Substitutions in an antibody Fv against a Streptomyces DUF6415 protein

Our target is a DUF6415 family natural product biosynthesis protein from Streptomyces lydicus: MDDKMARRGSYNADRMHAIVKAGENLIATTPFPPPRELEQYIRLLDRCLHILCSSAEERWGTLRKHSPEQLAFRRAIDYSRSAQAAGPGTGFVSATAYARGLWWAMKTLVDLAQ

We start from this Fv, numbered sequentially along each chain: VH: EVKLLESGPGLVQPSQTLSLTCTVSGFSLTSYEVSWVRQPPGKGLEWIAAINTAGGSDYNSALKSRLSINRDTSKSQVFLKMNSLQTEDTAIYFCTRETVSNPLDYWGPGTMVTVSS VL: DIQMTQSPPSLSASLGDKVTITCQASQDILFYVAWYQQKPGKAPRQLIRYASILQLGTPSRFSGSGSGRDFSFSISNVASEDIASYYCLQYDGPDTFGAGTKLEIK

This is the structural model for those sequences.
Amino acid sequence: MDDKMARRGSYNADRMHAIVKAGENLIATTPFPPPRELEQYIRLLDRCLHILCSSAEERWGTLRKHSPEQLAFRRAIDYSRSAQAAGPGTGFVSATAYARGLWWAMKTLVDLAQ
Amino acid sequence: EVKLLESGPGLVQPSQTLSLTCTVSGFSLTSYEVSWVRQPPGKGLEWIAAINTAGGSDYNSALKSRLSINRDTSKSQVFLKMNSLQTEDTAIYFCTRETVSNPLDYWGPGTMVTVSS
Amino acid sequence: DIQMTQSPPSLSASLGDKVTITCQASQDILFYVAWYQQKPGKAPRQLIRYASILQLGTPSRFSGSGSGRDFSFSISNVASEDIASYYCLQYDGPDTFGAGTKLEIK
């Protein structure tokens, strides 16, 4: 029971880290990512951010009020919402910039969840 | 409908302990933070204490040694105690709620506390 | 603690005027400012959060702007129902309010 629950928790964290790692290769090291791969990655990031923001909002309420950690969670949630609202625009350059914003938002939320 | 309502003693003497209650409805104390804010007559607003969704507390640093905040989630009530009252503690005391995206969005009507001999 | 310096302490305006109130934070607080209206004998009412986002039910003649350390709150087309005190709040640390601005209509 306990091993199974620990593995499921670790699996979820490992998956989120793997998605962040994939963005380093796709976005940071490739100036012109393939359009279909970029589009698929954007959709994945958007879905992950929805889940991570919901979890972070619950966590925020349980943290000591005005602690550095509580403030960091609010900033990360607000960054994610702003990044998601920006949208991909009408070209590959703007879509790539949008993906980078989403990636940073996800990386920040994943790092805080540790 | 979200509501918060303060109740308290009205008149208290210096050196005594203030006990205030905030009764809430339309939301759960396990989902929203509640804060206390006070306002001396003719003066501005001062945040004094909060309780988070897990029951953890925080206090204004200037007042921390005299304050205690607790709750009873089953009664939808938040309690504030302030020891060693002085005349400078005379104020309207408000309770208000907060979420990550919306600070102090709903307020009670406030309860006047007068500290006088 | 983060201090909020609000000015002016009072304003006198004619109906239809545009008025502006400012708050300056003692450090960079990004956009974590809210604005409150308090009518005499009443609890404060939140008008704006995130420096510029109007709360549901806030008339569009109210606006807010700013980021970092400098924030402004404006009322266009001032009406008699706007007679109140106005407060900024920073919430990027322990909550602190500006000293308030009393608006009167002449």
């Amino acid at each position: 029971m306990d091993d199974k629950m620990a593995r499921r928790g670790s699996y979820n964290a490992d998956r989120m880290h793997a998605i962040v790692k994939a963005g380093e290769n796709l976005i940071a090291t490739t100036p012109f990512p393939p359009p279909r791969e970029l589009e698929q990655y954007i959709r994945l990031l958007d879905r992950c951010l929805h889940i991570l923001c919901s979890s972070a909002e619950e966590r925020w309420g349980t943290l000591r009020k005005h602690s550095p950690e509580q403030l960091a969670f609010r900033r990360a949630i607000d960054y994610s919402r702003s990044a998601q609202a920006a949208g991909p625009g009408t070209g590959f350059v703007s879509a790539t910039a949008y993906a980078r914003g989403l990636w940073w938002a996800m990386k920040t939320l994943v790092d805080l969840a540790q | 409908e979200v509501k918060l309502l303060e109740s308290g003693p009205g008149l208290v003497q210096p050196s005594q302990t203030l006990s205030l209650t905030c009764t809430v409805s339309g939301f759960s104390l396990t989902s929203y933070e509640v804060s206390w804010v006070r306002q001396p007559p003719g003066k501005g607003l001062e945040w004094i204490a909060a309780i988070n969704t897990a029951g953890g507390s925080d206090y204004n640093s200037a007042l921390k040694s005299r304050l205690s905040i607790n709750r009873d989630t089953s009664k939808s009530q938040v309690f504030l105690k302030m020891n060693s009252l002085q005349t400078e503690d005379t104020a309207i005391y408000f309770c208000t709620r907060e979420t990550v995206s919306n600070p102090l969005d709903y307020w009670g009507p406030g309860t006047m506390v007068t500290v006088s001999s | 603690d983060i201090q909020m310096t609000q000015s002016p302490p009072s304003l006198s305006a004619s109906l239809g005027d545009k008025v502006t109130i400012t708050c300056q934070a003692s450090q960079d607080i990004l956009f974590y400012v809210a604005w409150y209206q308090q009518k005499p004998g009443k609890a404060p009412r939140q008008l704006i959060r995130y420096a510029s986002i109007l709360q549901l039910g806030t008339p569009s003649r109210f606006s807010g702007s700013g980021s970092g350390r400098d924030f402004s709150f404006s009322i266009s087309n001032v009406a008699s129902e706007d007679i109140a005190s106005y407060y900024c709040l920073q919430y990027d640390g322990p909550d602190t309010f500006g000293a308030g601005t009393k608006l009167e209509i002449k």

Every structure and outcome here reflects a prediction model's view of the interface, and none is a laboratory measurement.

Trial 1. We begin with VL L30I, in CDR-L1, and predicted binding is unchanged. Leucine rests against the target's Arg75, and isoleucine does the same, so moving the branch point seems to matter little. The starting design remains the incumbent, our best so far.

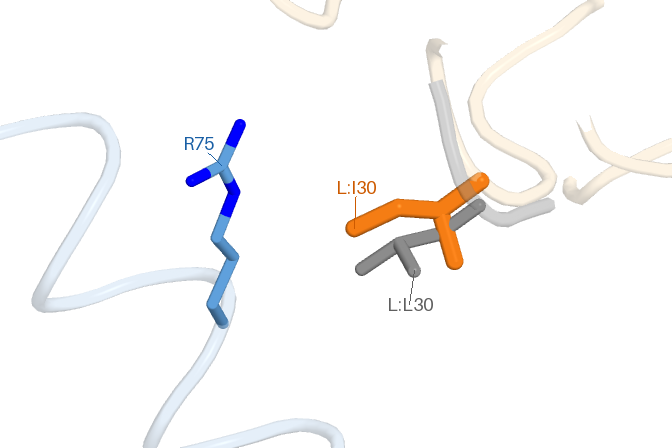
VL L30I beside Arg75, with the old side chain in gray, the new one in orange and target residues in blue. Only one of the repeated predictions is pictured each time, with dashes for its possible hydrogen bonds; a bond that most other predictions lack is treated as absent in the text.

Trial 2. VL P94V, in CDR-L3, is expected to enhance affinity. Both proline and valine lie against the target's His66, so the contacts alone don't explain the gain. Perhaps removing the proline ring lets the loop settle more comfortably. This variant becomes the incumbent.

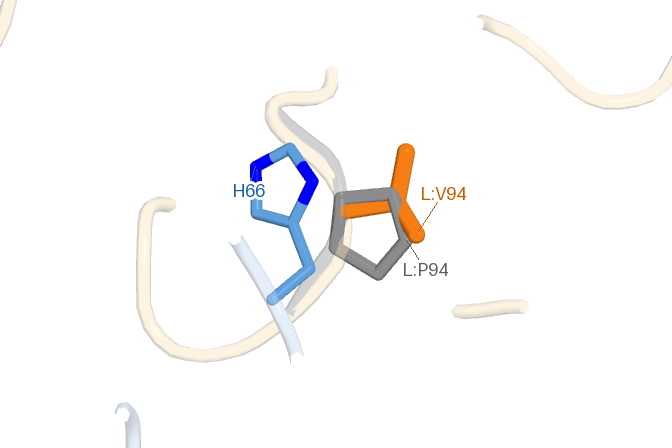
VL P94V with the target's His66.

Trial 3. With VH S57D, in CDR-H2, the predicted effect is neutral. Serine only grazes the target's Arg64. An aspartate could in principle pair with that arginine, but it finds no lasting partner, and VH Trp47 loses its contact with target Lys65. We keep the serine.

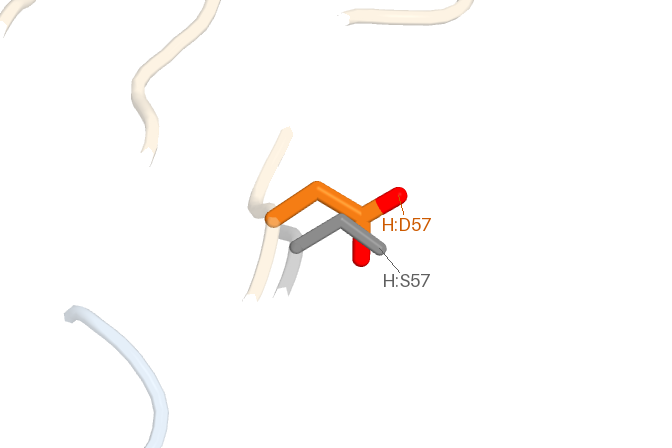
VH S57D, with no target residue near enough to draw.

Trial 4. VH E98L, in CDR-H3, is inferior by the score. Glutamate sits against the target's Trp60 and forms salt bridges with both Lys65 and Arg74. Leucine merely brushes Trp60 and Lys65, and the hydrogen bond from VH Glu33 to target Gln70 disappears too. A negative charge between two basic side chains appears to be valuable, and Glu98 stays.

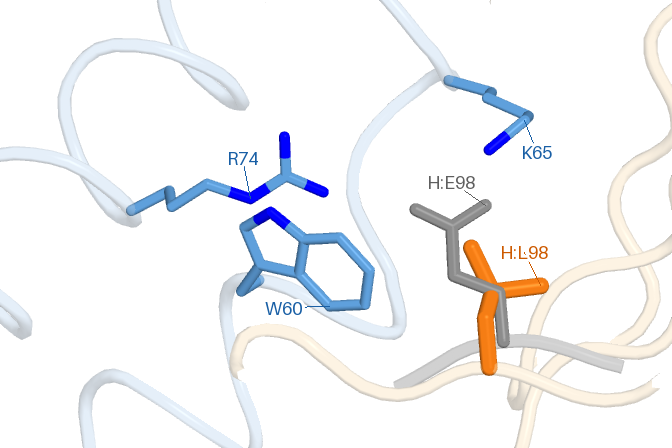
VH E98L with the target's Trp60, Lys65 and Arg74.

Trial 5. Next comes VH N52D, in CDR-H2, and predicted binding is greatly reduced. Asparagine touches the target's Thr62 and hydrogen-bonds to the backbone of Thr62 and Leu63. With aspartate, the model cannot place the antibody reliably, so we have no new contacts to read. The two residues are similar in shape, but aspartate lacks the amide donor and would probably be repelled by backbone carbonyls. We discard it.

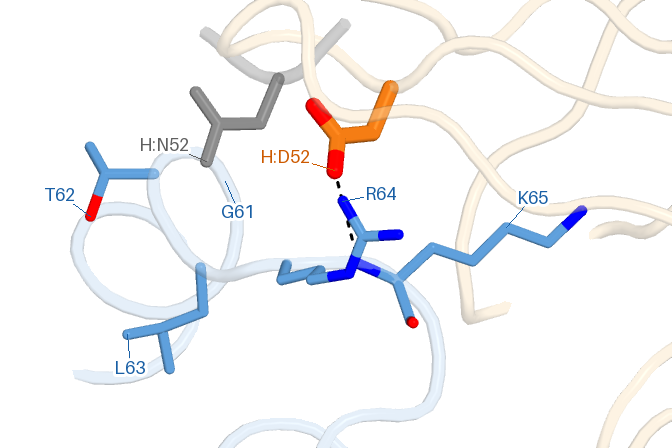
VH N52D with the target stretch from Gly61 to Lys65.

Trial 6. VL L30T leaves predicted binding about where it was. The smaller, more polar threonine gives up leucine's steady contact with the target's Arg75, which suggests that this contact contributes little. The incumbent stands.

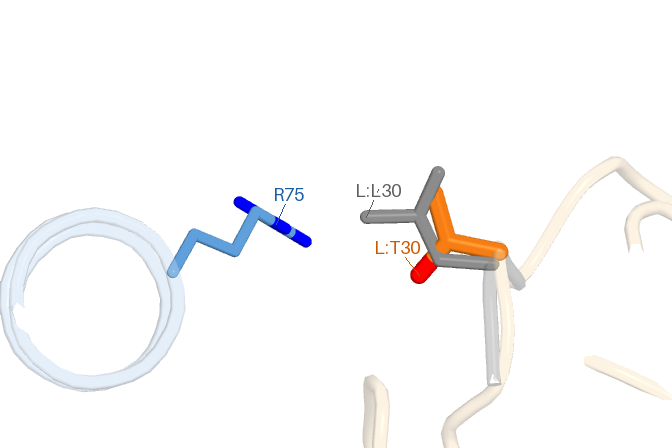
VL L30T with the target's Arg75.

Trial 7. For VH L104F, in CDR-H3, the predicted effect is positive. Neither leucine nor phenylalanine is in sustained contact with the target, so no direct interaction accounts for this. The larger ring might support the loop or its packing against VL, but that is conjecture. Phe104 joins VL Val94 in the incumbent.

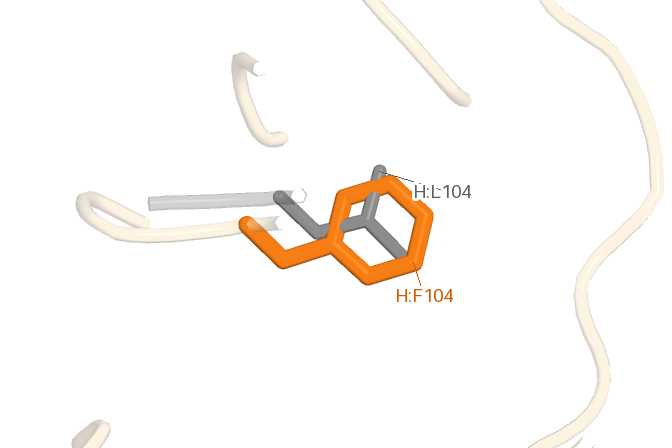
VH L104F, with no target residue within drawing range.

Trial 8. VH E33L, in CDR-H1, is superior by the score. Glutamate contacts the target's Trp60, forms a salt bridge with Lys65 and hydrogen-bonds to Gln70. Leucine gives up both polar interactions and nestles against Trp60 and Gly61. Meanwhile, VH Asp58 gains contact with target Arg64 and a hydrogen bond to the Lys65 backbone.

Compare this with the same exchange at VH 98, where leucine hardly engaged the target. Here it plausibly covers a nonpolar patch without the cost of burying a charge, while Glu98 still pairs with Lys65. We carry Leu33 forward.

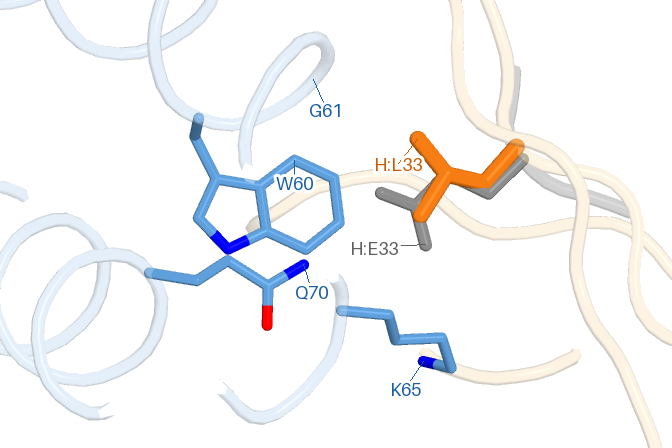
VH E33L with the target's Trp60, Gly61, Lys65 and Gln70.

Trial 9. VL Y32Q, in CDR-L1, is expected to reduce affinity sharply. Tyrosine lies across the target's Arg74, Arg75 and Asp78, and hydrogen-bonds to Asp78. Glutamine keeps the hydrogen bond but loses the packing, and a new contact between VH Val100 and target Ile77 does not compensate. We infer that the broad aromatic ring, a good partner for arginine, is what counts, and tyrosine stays.

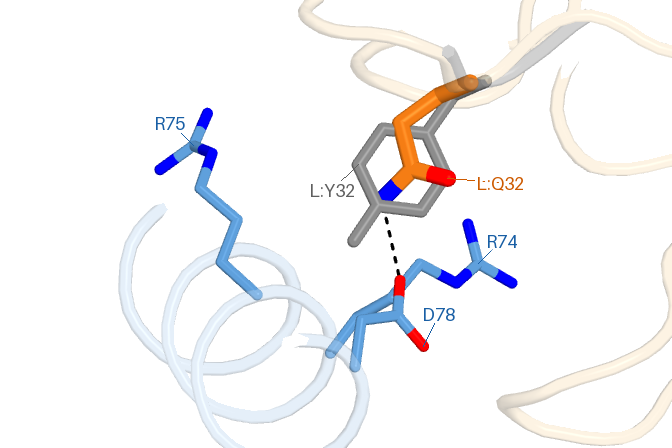
VL Y32Q with the target's Arg74, Arg75 and Asp78.

Trial 10. VH N52Y is far inferior by the score. Asparagine's contacts with the target's Gly61 and Thr62 vanish, as do its bonds to the backbone of Thr62 and Leu63. Tyrosine instead runs along Leu63, Arg64 and Lys65, bonding to the Lys65 backbone. VH Asp58 loses the contacts it gained in trial 8, and VH Glu98 loses its salt bridge to target Arg74. Taken with the aspartate result, this suggests a site that needs both a compact shape and a neutral amide. Asn52 is retained.

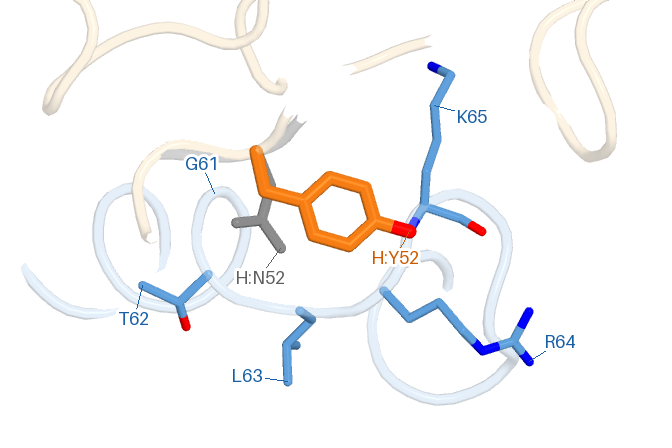
VH N52Y with target residues Gly61 through Lys65.

Trial 11. The predicted effect of VH S101R, in CDR-H3, is negligible. Serine scarcely reaches the target's Arg81, whereas arginine presses against it, bringing two positive charges together. Added contact and repulsion may offset each other. Elsewhere, VH Leu33 picks up target Lys65, and VH Asp58 trades its Arg64 contact and Lys65 backbone bond for a hydrogen bond to His66. We stay with the incumbent.

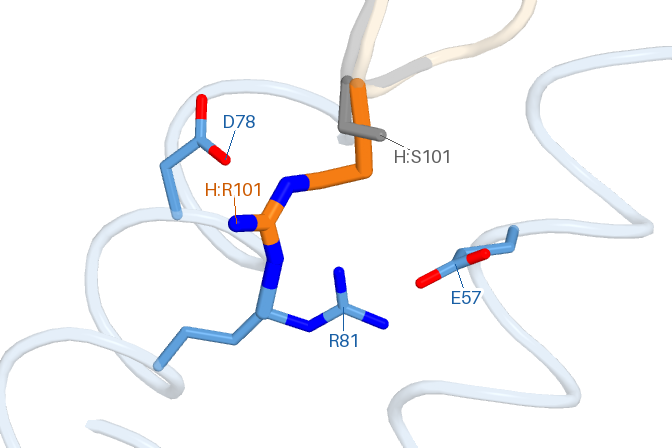
VH S101R with the target's Glu57, Asp78 and Arg81.

Trial 12. After VL I29V, in CDR-L1, predicted binding is essentially unchanged. Neither residue has a persistent contact with the target, and the loop seems to tolerate one less carbon. Isoleucine remains.

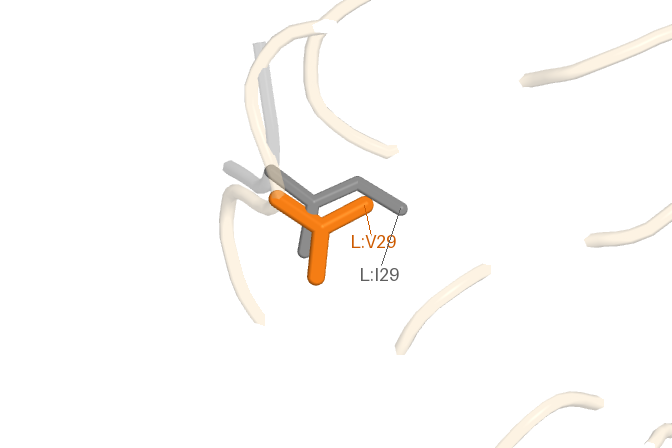
VL I29V, with no target residue close enough to show.

Trial 13. VH D58Q, in CDR-H2, is level with the incumbent by the score. Aspartate touches the target's Arg64 and Lys65, with a salt bridge to the first and a hydrogen bond to the backbone of the second. Glutamine keeps only the Lys65 contact. However, VH Leu33 now reaches Lys65, and VH Thr53 bonds to the backbone of target Thr62. Either these gains compensate or the salt bridge is worth little. Asp58 stays.

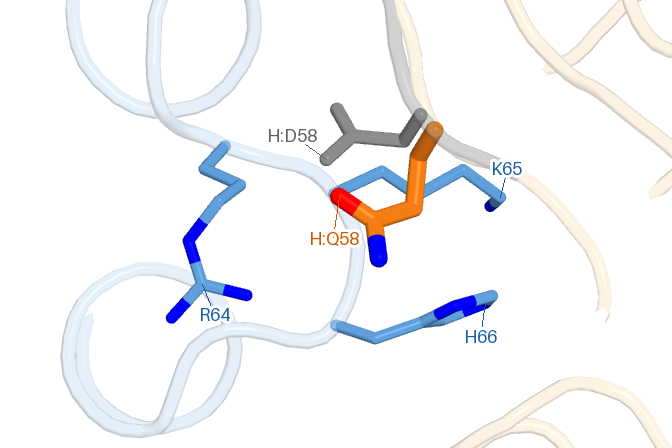
VH D58Q with the target's Arg64, Lys65 and His66.

Trial 14. For VL G93L, in CDR-L3, the predicted effect is negative. Glycine just skims the target's His66 and Leu71. Leucine makes a hydrogen bond to His66 through its backbone, and VH Val100 gains target Ile77, but VL Val94 and Asp95 both lose their packing against His66. The added side chain probably reshapes the loop at its neighbors' expense, so we keep glycine.

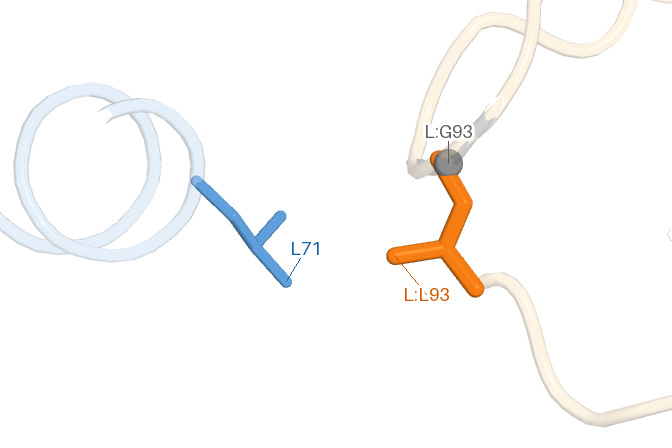
VL G93L with the target's Leu71.

Trial 15. With VL Y91R, also in CDR-L3, predicted binding is reduced. Both residues lean on the target's Arg74 and hydrogen-bond to it through their backbone, but arginine puts a like charge beside it. VH Glu98 loses its Arg74 salt bridge and Trp60 contact, and VH Val100 loses its backbone bond to Arg74. Repulsion likely unsettles a residue that both chains grip. Tyr91 is kept.

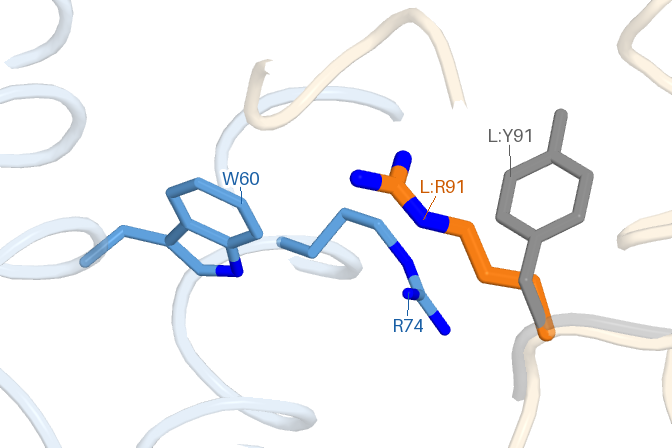
VL Y91R with the target's Trp60 and Arg74.

Trial 16. VH T99S, in CDR-H3, is expected to leave affinity much the same. Threonine and serine each make only glancing contact with the target's Trp60 and Arg74, so the methyl group seems dispensable. VH Leu33 gains a contact with target Lys65, to no evident benefit, and the incumbent holds.

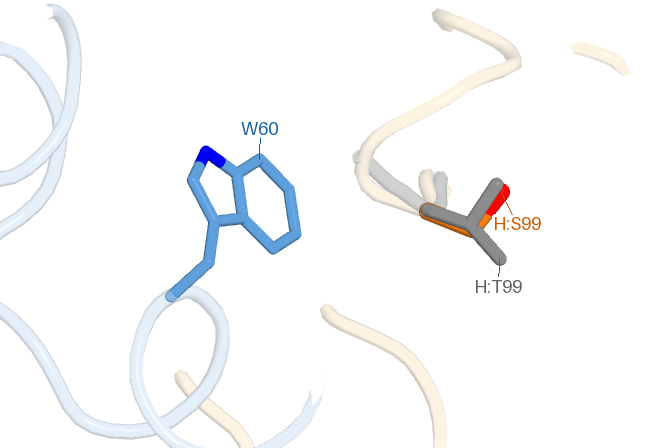
VH T99S with the target's Trp60.

Trial 17. We turn to VL L30Y, and the predicted effect is neutral. Tyrosine meets the target's Arg75 just as leucine does. Although aromatic rings can stack well with arginine, this one adds no new partner and is not adopted.

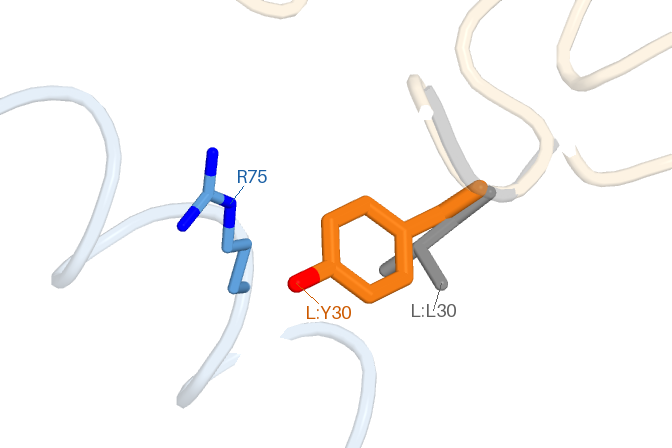
VL L30Y with the target's Arg75.

Trial 18. VL L30W ties with the incumbent by the score. Tryptophan preserves the contact with the target's Arg75, and neighboring VL Phe31 now touches target Asp78. Isoleucine, threonine, tyrosine and tryptophan have all performed about like leucine, which points to a tolerant position, perhaps at the rim of the interface. Leucine stays.

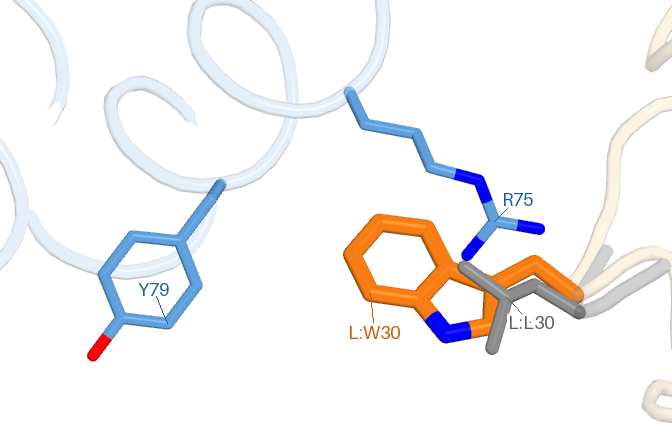
VL L30W with the target's Arg75 and Tyr79.

The best design overall is the incumbent from trial 8, carrying VH E33L+L104F and VL P94V. It is far superior to the start by the score, and its interface is predicted with confidence.

Here is its sequence: VH: EVKLLESGPGLVQPSQTLSLTCTVSGFSLTSYLVSWVRQPPGKGLEWIAAINTAGGSDYNSALKSRLSINRDTSKSQVFLKMNSLQTEDTAIYFCTRETVSNPFDYWGPGTMVTVSS VL: DIQMTQSPPSLSASLGDKVTITCQASQDILFYVAWYQQKPGKAPRQLIRYASILQLGTPSRFSGSGSGRDFSFSISNVASEDIASYYCLQYDGVDTFGAGTKLEIK

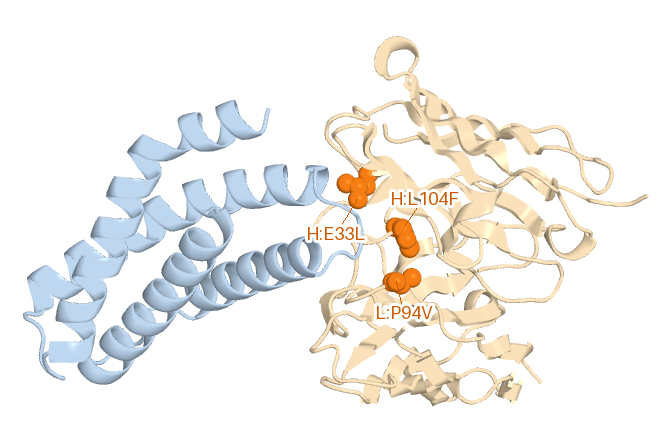
The whole final complex, with the target in pale blue, the Fv in pale orange and the side chains that differ from the start as orange spheres.

So what does this target want from a binder? It presents a loop from Leu63 to His66 between two helical stretches, and much of that surface is basic. The predictions favor an acid at VH 98 to bridge the target's Lys65 and Arg74, but a nonpolar leucine at VH 33 against Trp60 and Gly61. They favor a compact, neutral amide at VH 52 for the backbone of target Thr62 and Leu63.

On the VL side, they favor tyrosine at 32 across the target's Arg74, Arg75 and Asp78, and tyrosine at 91 beside Arg74. Glycine at VL 93 and valine at VL 94 suit the approach to target His66. Phenylalanine at VH 104 is also preferred, although no contact tells us why. VL Asp92 and Asp95 pair with target Arg75 and Lys65, respectively, but neither was varied.

The predictions argue against charge or bulk at VH 52, losing the acid at VH 98 or the ring at VL 32, bulk at VL 93, and a positive charge at VL 91. The substitutions tried at VL 29 and 30 and at VH 57, 58, 99 and 101 offer little predicted gain or loss.